# Side-chain preferences at a nanobody interface with a PD-(D/E)XK protein

The target is a bacterial protein of the PD-(D/E)XK nuclease superfamily, or possibly one domain of it.

Target sequence: MFYDDELVAQIFKKHKFYSFLEKREVDWRNIIFKKLLPDDSIYIIINNTFFIIECKFQQVAGSVDEKLQTCDFKKKQYQKLLSSLNMEVEYVYLLSDWFRKLEYRDVLDYIISVNCRYYFEYIPLQIFGLPISNL

Starting nanobody: QVKLQESGGGLVQPGGSLRLSCASSVPISSLDYMGWYRQAPGKQRELVAGIRSYGSTFYADSVKGRFTISRDDAKNTVFLQMNSLTTEDTAVYYCNAFRNDYEGQGDYWGQGTQVTVSS

This is the structural model for those sequences.
């Protein structure tokens, strides 16, 4: 991603992550014993921070709230994988407005309690440290 | 509603220092992000520095090593220490916050404080 013809972010899909690690000489097979391949996820590298963005756009009730409870484990696995690269790791859910329903308040509080984040419908550019347009 | 009030701007000579403050009407521990943007006449508003709710900071390349963002949760205030100022730092400096909760999310902006670095 570019701003004023400068590279400001690297964005890639989940399958490219292990390729990224290998290019940086990270022997990931000796760090974790099962690949992490979260569905509907993208990775963003900005200013020495590695963001894992997992998208959830459920429109009916289901087991997704239980899946939202796994963010701490996944964040810690990414932290192990990226530790030799001395990068900060952020785990973020991008949620549809469906998740504003009262039934999700406890899991949303849990996400914050384990130093993960969530945003509804969009993630503000300020969180990434990116420029914003003049209003 | 989150109200942000900047202070500490003014006129300073090149090489000098200023400290900007941004007071929040709500606990800053409840805000996902606070930060500083600046806008010179005829230019787009640009990021200067930011601090995330868990303490992680970020700086524009043009200010790294000269500016330091910090927060004081007890005072509900975010600070920008600006050292080694140059004429290119002349701008209106705006405080920005982002609030996220189950009810909604959005940006809040202060009215700005003028920083003028005279040659």
């Amino acid at each position: 991603m570019f701003y004023d013809d400068e590279l400001v972010a690297q964005i890639f899909k989940k399958h490219k992550f292990y390729s990224f690690l290998e290019k940086r000489e990270v022997d990931w097979r000796n760090i974790i014993f099962k690949k992490l391949l979260p569905d509907d996820s993208i990775y963003i590298i900005i200013n020495n921070t590695f963001f894992i963005i997992e998208c959830k756009f459920q429109q009916v009730a289901g087991s997704v709230d239980e899946k939202l409870q796994t963010c701490d484990f996944k964040k810690k696995q990414y932290q192990k994988l990226l530790s030799s690269l001395n990068m900060e790791v952020e785990y973020v859910y991008l949620l549809s407005d469906w998740f504003r329903k009262l039934e999700y308040r406890d899991v949303l509080d849990y996400i914050i309690s384990v130093n993960c984040r969530y945003y509804f419908e969009y993630i503000p550019l300020q969180i990434f440290g990116l420029p914003i347009s003049n209003l | 509603q989150v109200k942000l009030q900047e202070s500490g701007g003014g006129l300073v000579q090149p090489g000098g220092s200023l400290r900007l403050s941004c007071a929040s009407s709500v606990p800053i521990s409840s805000l996902d992000y606070m930060g500083w943007y600046r806008q010179a006449p005829g230019k787009q508003r640009e990021l200067v520095a930011g601090i995330r709710s868990y303490g992680s900071t970020f700086y524009a390349d043009s200010v790294k090593g000269r500016f330091t963002i910090s927060r004081d949760d007890a005072k509900n205030t975010v600070f920008l220490q600006m050292n080694s100022l140059t004429t290119e730092d002349t701008a209106v400096y705006y405080c920005n916050a982002f609030r996220n909760d189950y009810e909604g999310q959005g940006d809040y902006w202060g009215q700005g404080t003028q920083v003028t670095v005279s040659s």

The site centers on a target strand running from Arg117 through the aromatic residues Tyr118, Tyr119 and Phe120, and continues over Tyr122, Pro124, Gln126 and Ile127. It also includes the acidic Glu88 and Glu90 and the basic Arg100 and Arg105. The nanobody engages it with all three CDR loops and part of its framework. Numbering is sequential along each chain and follows no antibody scheme. All structures and binding effects described here are computed, not measured.

Each variant is built on, and compared with, the best design so far, called the template.

## CDR2 and the base of CDR3

Ser53Gly removes a CDR2 hydroxyl from a residue that hydrogen-bonds to target Arg117. The variant ranks level with the template and is not kept. Glycine only grazes the arginine, which suggests that the bond contributes little.

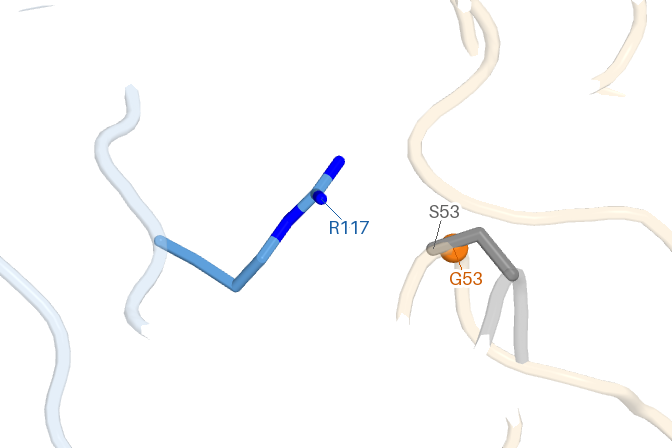
Ser53Gly beside target Arg117, with the old side chain in gray, the new in orange and target residues in blue. Throughout, dashed lines are the polar contacts of just the one model drawn; some don't hold up in repeat predictions, and the text doesn't count them.

Phe58Ile + Phe98Asn replaces a CDR2 ring resting on target Gly129 and a CDR3 ring lying against target Tyr119, Tyr122 and Pro124. Predicted affinity is essentially unchanged, and the template stays. Ile58 still covers Gly129, while Asn98 retains only Pro124. New hydrogen bonds, including one from binder Asn100 to the target Phe120 backbone, may offset the losses.

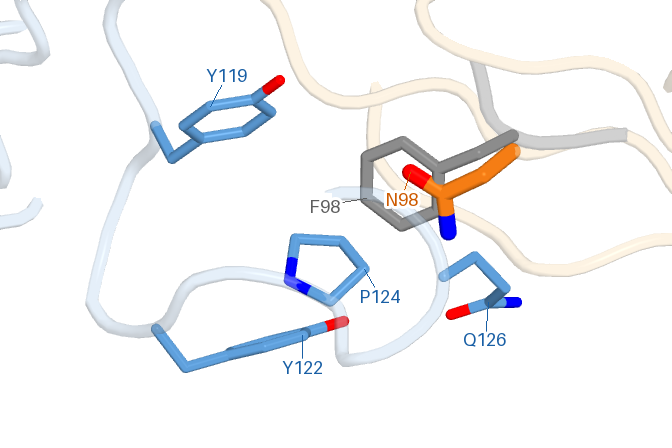
Phe98Asn with target Tyr119, Tyr122, Pro124 and Gln126.

Gly106Val adds a branched side chain where CDR3 just brushes target Tyr122. It scores neither above nor below the template and is set aside. Valine finds no steady partner, and binder Phe98 and Gln105 stop packing against Tyr122, so that packing appears dispensable.

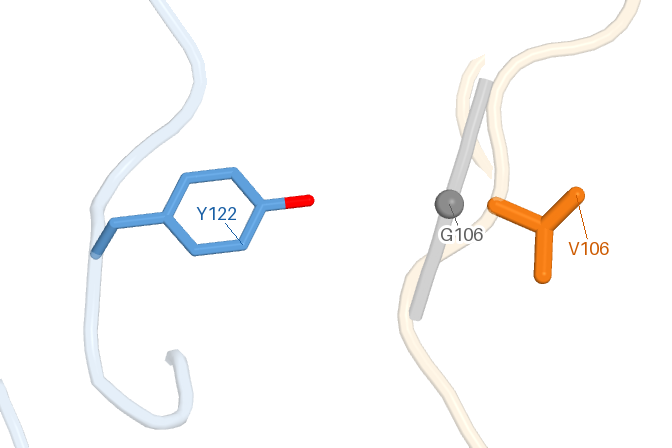
Gly106Val near target Tyr122.

## The surface from target Tyr119 to Gly129

In Asp32Phe + Arg52Ile, the CDR1 aspartate being replaced packs against and hydrogen-bonds to target Tyr119, and the CDR2 arginine bonds to the backbone of target Ile127. The pair ranks worse and is dropped. The nanobody cannot be placed reliably, so its new contacts are unknown. Neither new side chain can hydrogen-bond, and either could account for the decline.

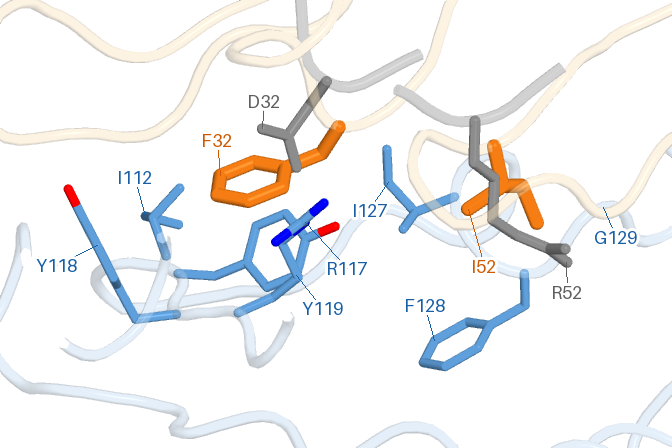
Asp32Phe + Arg52Ile with target residues including Arg117, Tyr119 and Ile127.

Arg52Glu + Phe58Leu reverses the charge of the residue bonded to target Ile127 and trims the ring on target Gly129. This variant is predicted to destabilize the complex severely and is discarded. No dependable binding geometry emerges. Glutamate is the likelier cause, since it cannot donate a bond to a backbone carbonyl and position 58 has already tolerated isoleucine, but the changes are not tested separately.

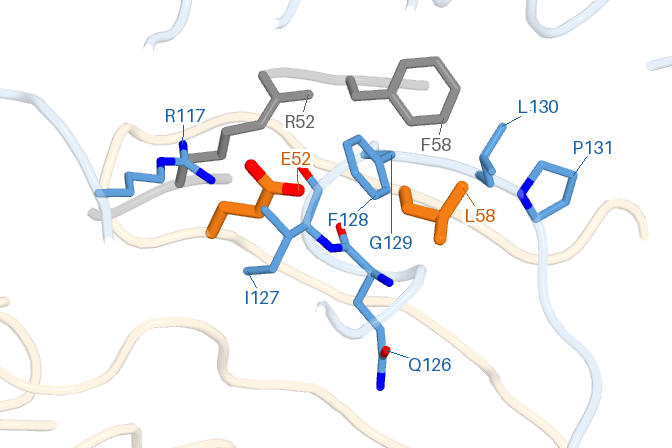
Arg52Glu + Phe58Leu with target Arg117 and the segment from Gln126 to Pro131.

Tyr33Phe + Phe98Leu takes the hydroxyl off a CDR1 ring lying on target Gln126 and replaces the ring against target Tyr119, Tyr122 and Pro124. The ranking holds steady, leaving the template in place. Phe33 keeps its contact, and Leu98 meets target Pro124 and Ile127. Neither the hydroxyl at 33 nor an aromatic ring at 98 seems necessary.

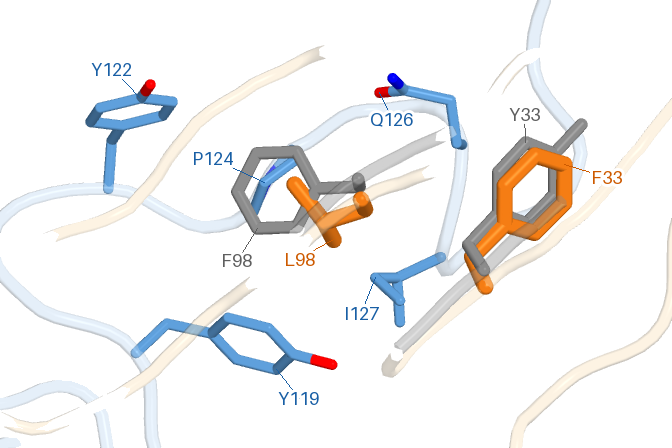
Tyr33Phe + Phe98Leu with target Tyr119, Tyr122, Pro124, Gln126 and Ile127.

Phe98Asp exchanges that same ring, on target Tyr119, Tyr122 and Pro124, for a carboxylate. It scores far below the template and is rejected. The modelled complex is too uncertain to read for contacts. Because the similarly sized but neutral asparagine is tolerated, the probable cost is burying a charge against proline and aromatic rings.

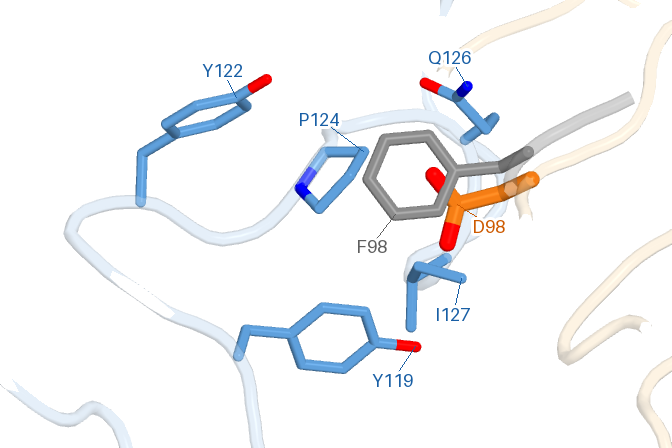
Phe98Asp with target Tyr119, Tyr122, Pro124, Gln126 and Ile127.

## CDR2 and the target glutamates

Tyr54Ser + Ser56Gly shrinks two CDR2 residues. The tyrosine lies against target Glu90 and Arg117 and hydrogen-bonds to Glu90, while the serine scarcely reaches target Glu88. The variant ranks higher and becomes the template.

Ser54 preserves the bond to Glu90, and Gly56 remains marginal. Binder Arg52 now forms salt bridges with both glutamates and a hydrogen bond to target Thr49. A less bulky loop may let the arginine reach these partners, although neither change can be credited alone.

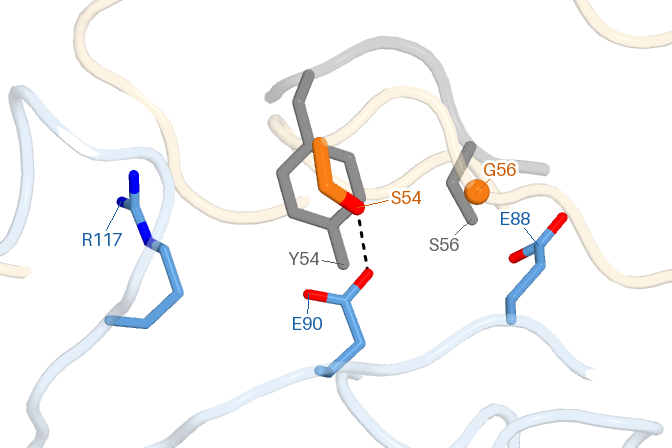
Tyr54Ser + Ser56Gly with target Glu88, Glu90 and Arg117.

Arg52Gly + Asn96Ile removes the arginine that contacts target Thr49, Glu88, Glu90 and Ile127, together with a CDR3 amide bonded to target Gln126. The changes are expected to reduce affinity sharply and are not retained. The prediction gives no trustworthy placement. Loss of the arginine's polar network is a plausible reason, with a possible contribution from position 96.

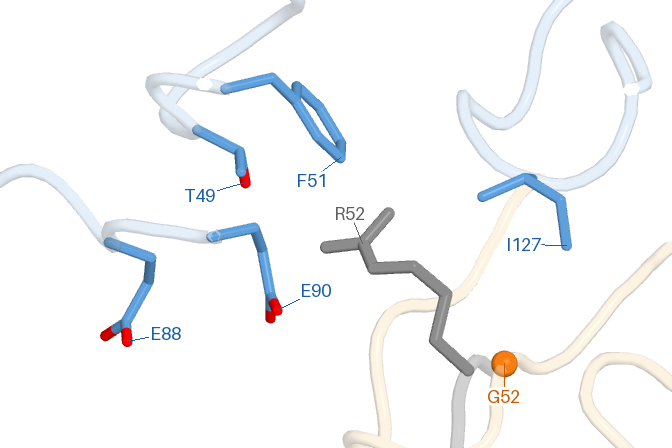
Arg52Gly with target Thr49, Phe51, Glu88, Glu90 and Ile127.

## CDR1 and CDR3 along the aromatic strand

Asp32Asn neutralizes a residue that, in the current template, forms a salt bridge with target Arg117 and both packs against and hydrogen-bonds to target Tyr119. The change is predicted to stabilize the complex and is carried forward.

Asn32 keeps only the packing. Elsewhere, the backbone of binder Ser53 bonds to Arg117, and binder Arg52 gains target Phe51 while losing Thr49 and Glu88. These mixed exchanges do not clearly explain the gain. A neutral amide may simply cost less to withdraw from water beside the tyrosine ring.

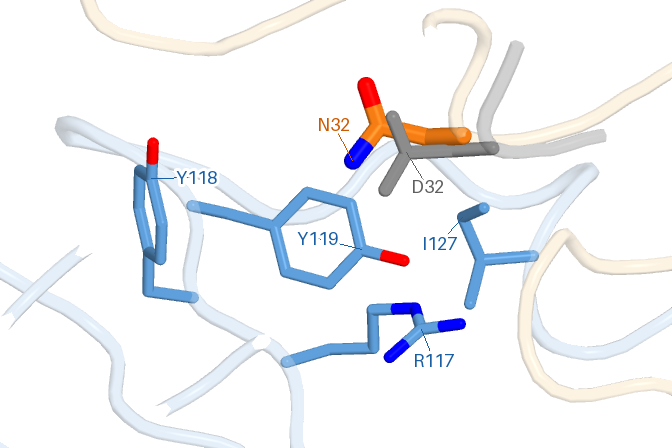
Asp32Asn with target Arg117, Tyr118, Tyr119 and Ile127.

Phe98Val + Asn100Val replaces the ring on target Tyr119, Tyr122 and Pro124, and an asparagine that lies on target Tyr119 and Phe120 and bonds to the latter's backbone. The pair scores above the template and takes its place.

Val98 sits against target Pro124 and Gln126, while Val100 spans Tyr118, Tyr119 and Phe120. Binder Arg52 also recovers target Thr49 and Glu88. Compact nonpolar side chains plausibly fit this ring-rich surface well enough to outweigh a lost hydrogen bond, though each valine's share is unknown.

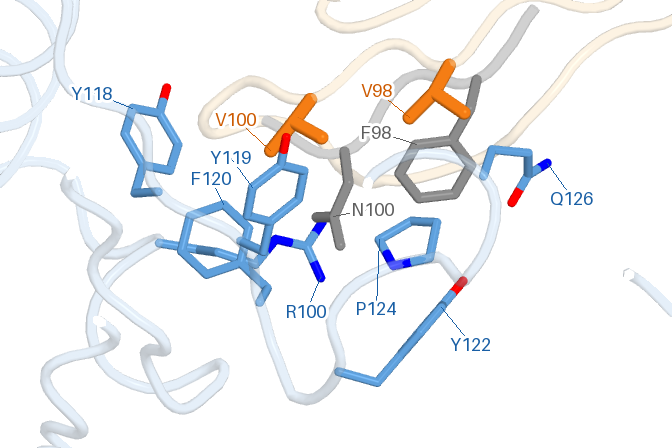
Phe98Val + Asn100Val with target residues including Tyr118, Tyr119, Phe120, Pro124 and Gln126.

Asn32Leu + Val98Tyr alters the amide on target Tyr119 and the valine on target Pro124 and Gln126. It ranks far lower, so the template stands. Leu32 still meets Tyr119 and Tyr98 contacts Tyr119 and Pro124, but binder Asn96 loses its bond to Gln126 and binder Gln105 leaves Pro124. Tyrosine may crowd its neighbors, yet phenylalanine fits in earlier templates, so the added hydroxyl or the leucine could also be responsible.

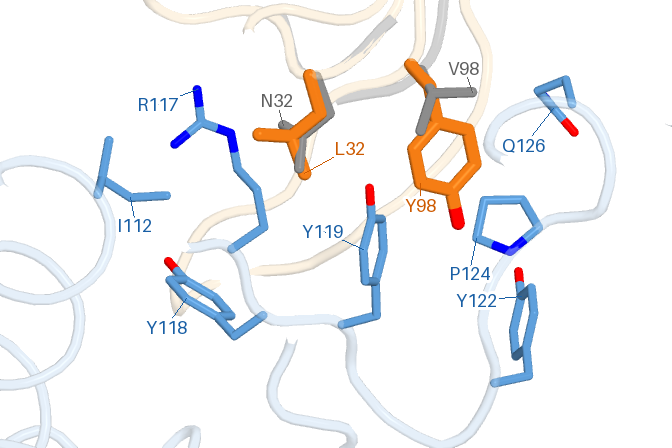
Asn32Leu + Val98Tyr with target residues including Tyr119, Pro124 and Gln126.

## The middle of CDR3

Gly56Val + Gln105Met changes a CDR2 glycine at the fringe of target Glu88 and a CDR3 glutamine that rests on target Tyr119 and Pro124 and bonds to the backbone of Phe120 and Tyr122. No appreciable shift in affinity is predicted, and the variant is not adopted. Met105 packs against all of these partners without the hydrogen bonds. Val56 meets Glu88, which loses its salt bridge to binder Arg52. Added packing may balance the lost polar contacts.

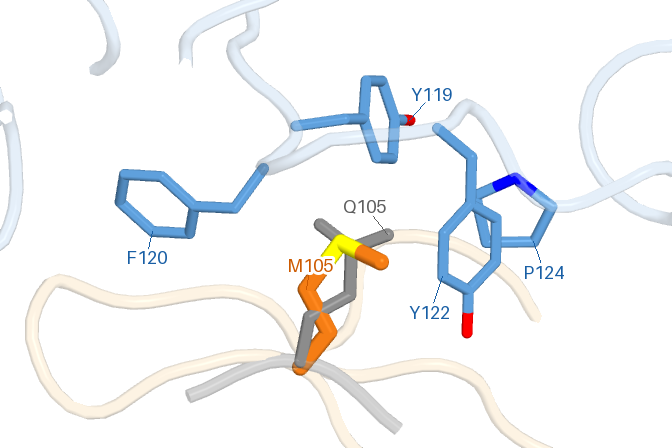
Gln105Met with target Tyr119, Phe120, Tyr122 and Pro124.

Asp101Trp + Gln105Leu replaces an aspartate that skims target Tyr118 and Phe120, along with the same backbone-bonded glutamine. The result ranks far worse and is abandoned. The nanobody shifts, leaving Trp101 and Leu105 in only glancing contact with target Tyr122 and Ile42, respectively, and breaking CDR1 and framework contacts. Lost glutamine bonds alone seem insufficient as an explanation, since methionine lacks them too. Leucine's branching or tryptophan's bulk may disturb the loop.

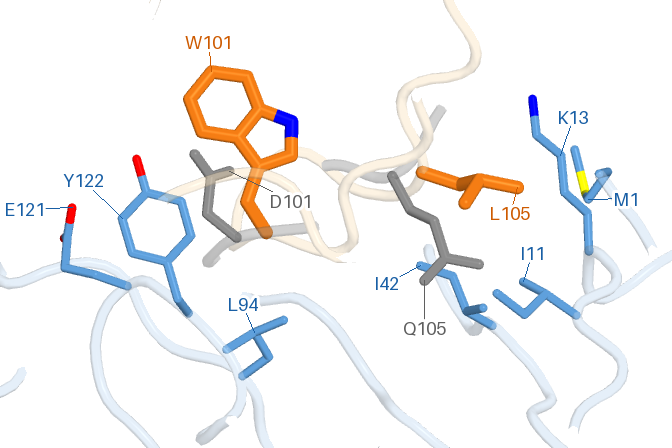
Asp101Trp + Gln105Leu, with the old binder laid onto the new pose, near target residues including Ile42, Glu121 and Tyr122.

Gly104Arg introduces a long cationic side chain where the binder has only faint contact with target Arg100. It scores on a par with the template, which is retained. The contact remains faint, so the like charges probably stay apart.

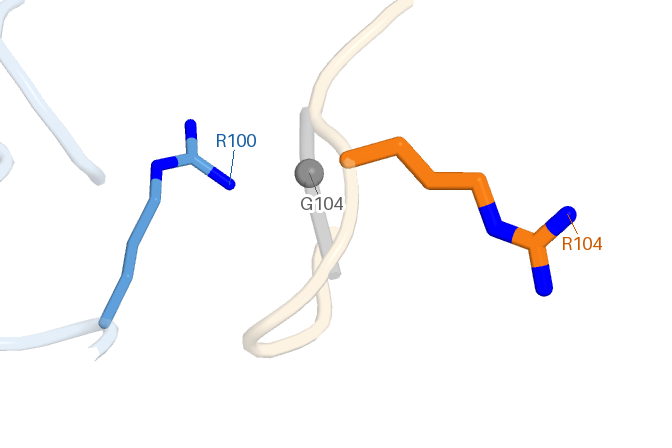
Gly104Arg near target Arg100.

Tyr102Trp + Gly104Asp places an acid at that position and enlarges a residue whose ring lies on target Arg105 and whose backbone bonds to target Arg100. The ranking is about the same, and neither change is kept. Trp102 preserves both interactions, while Asp104 hardly engages Arg100. Tolerance of either charge suggests that position 104 mostly faces solvent.

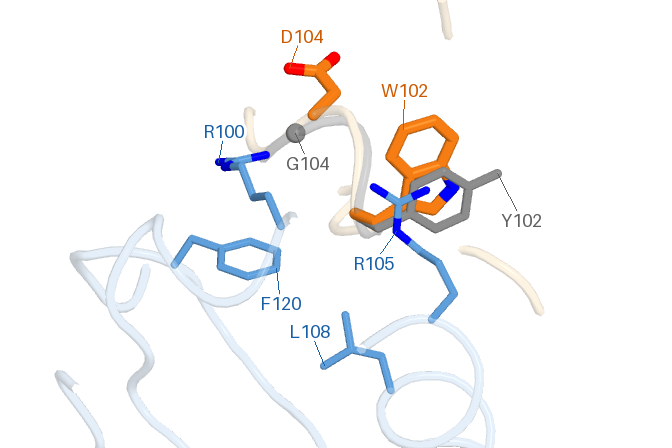
Tyr102Trp + Gly104Asp with target Arg100, Arg105, Leu108 and Phe120.

## The interface as a whole

The best design carries Asp32Asn + Tyr54Ser + Ser56Gly + Phe98Val + Asn100Val. It ranks far better than the starting nanobody, and its interface is predicted with confidence.

Final nanobody: QVKLQESGGGLVQPGGSLRLSCASSVPISSLNYMGWYRQAPGKQRELVAGIRSSGGTFYADSVKGRFTISRDDAKNTVFLQMNSLTTEDTAVYYCNAVRVDYEGQGDYWGQGTQVTVSS

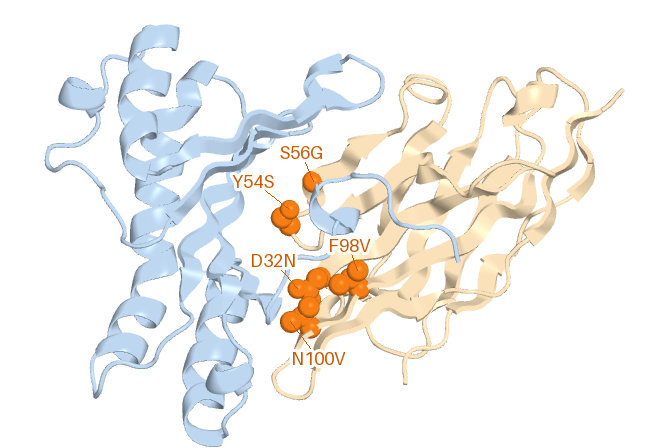
The final complex, with the target in pale blue, the binder in pale orange and side chains that differ from the start as orange spheres.

Opposite target Glu88, Glu90 and the Ile127 backbone, the predictions favor arginine at binder position 52, supported by a small hydrogen-bonding residue at 54, introduced together with glycine at 56. Every variant lacking the arginine ranks lower, although each carries a second change. Against the aromatic strand and Pro124, they favor a neutral amide at 32 and compact nonpolar residues at 98 and 100. Position 105 accepts glutamine, which reaches the target backbone, or the similarly long methionine. Binder Asn96 and Asp107 bond to target Gln126, and framework Tyr37 and Trp109 cover target Ile132, though none is tested alone.

Positions 53, 104 and 106 appear permissive, and 102 accommodates tyrosine or tryptophan. The predictions argue against replacing Arg52, placing a negative charge at 98, and combining Leu32 with Tyr98 or Trp101 with Leu105.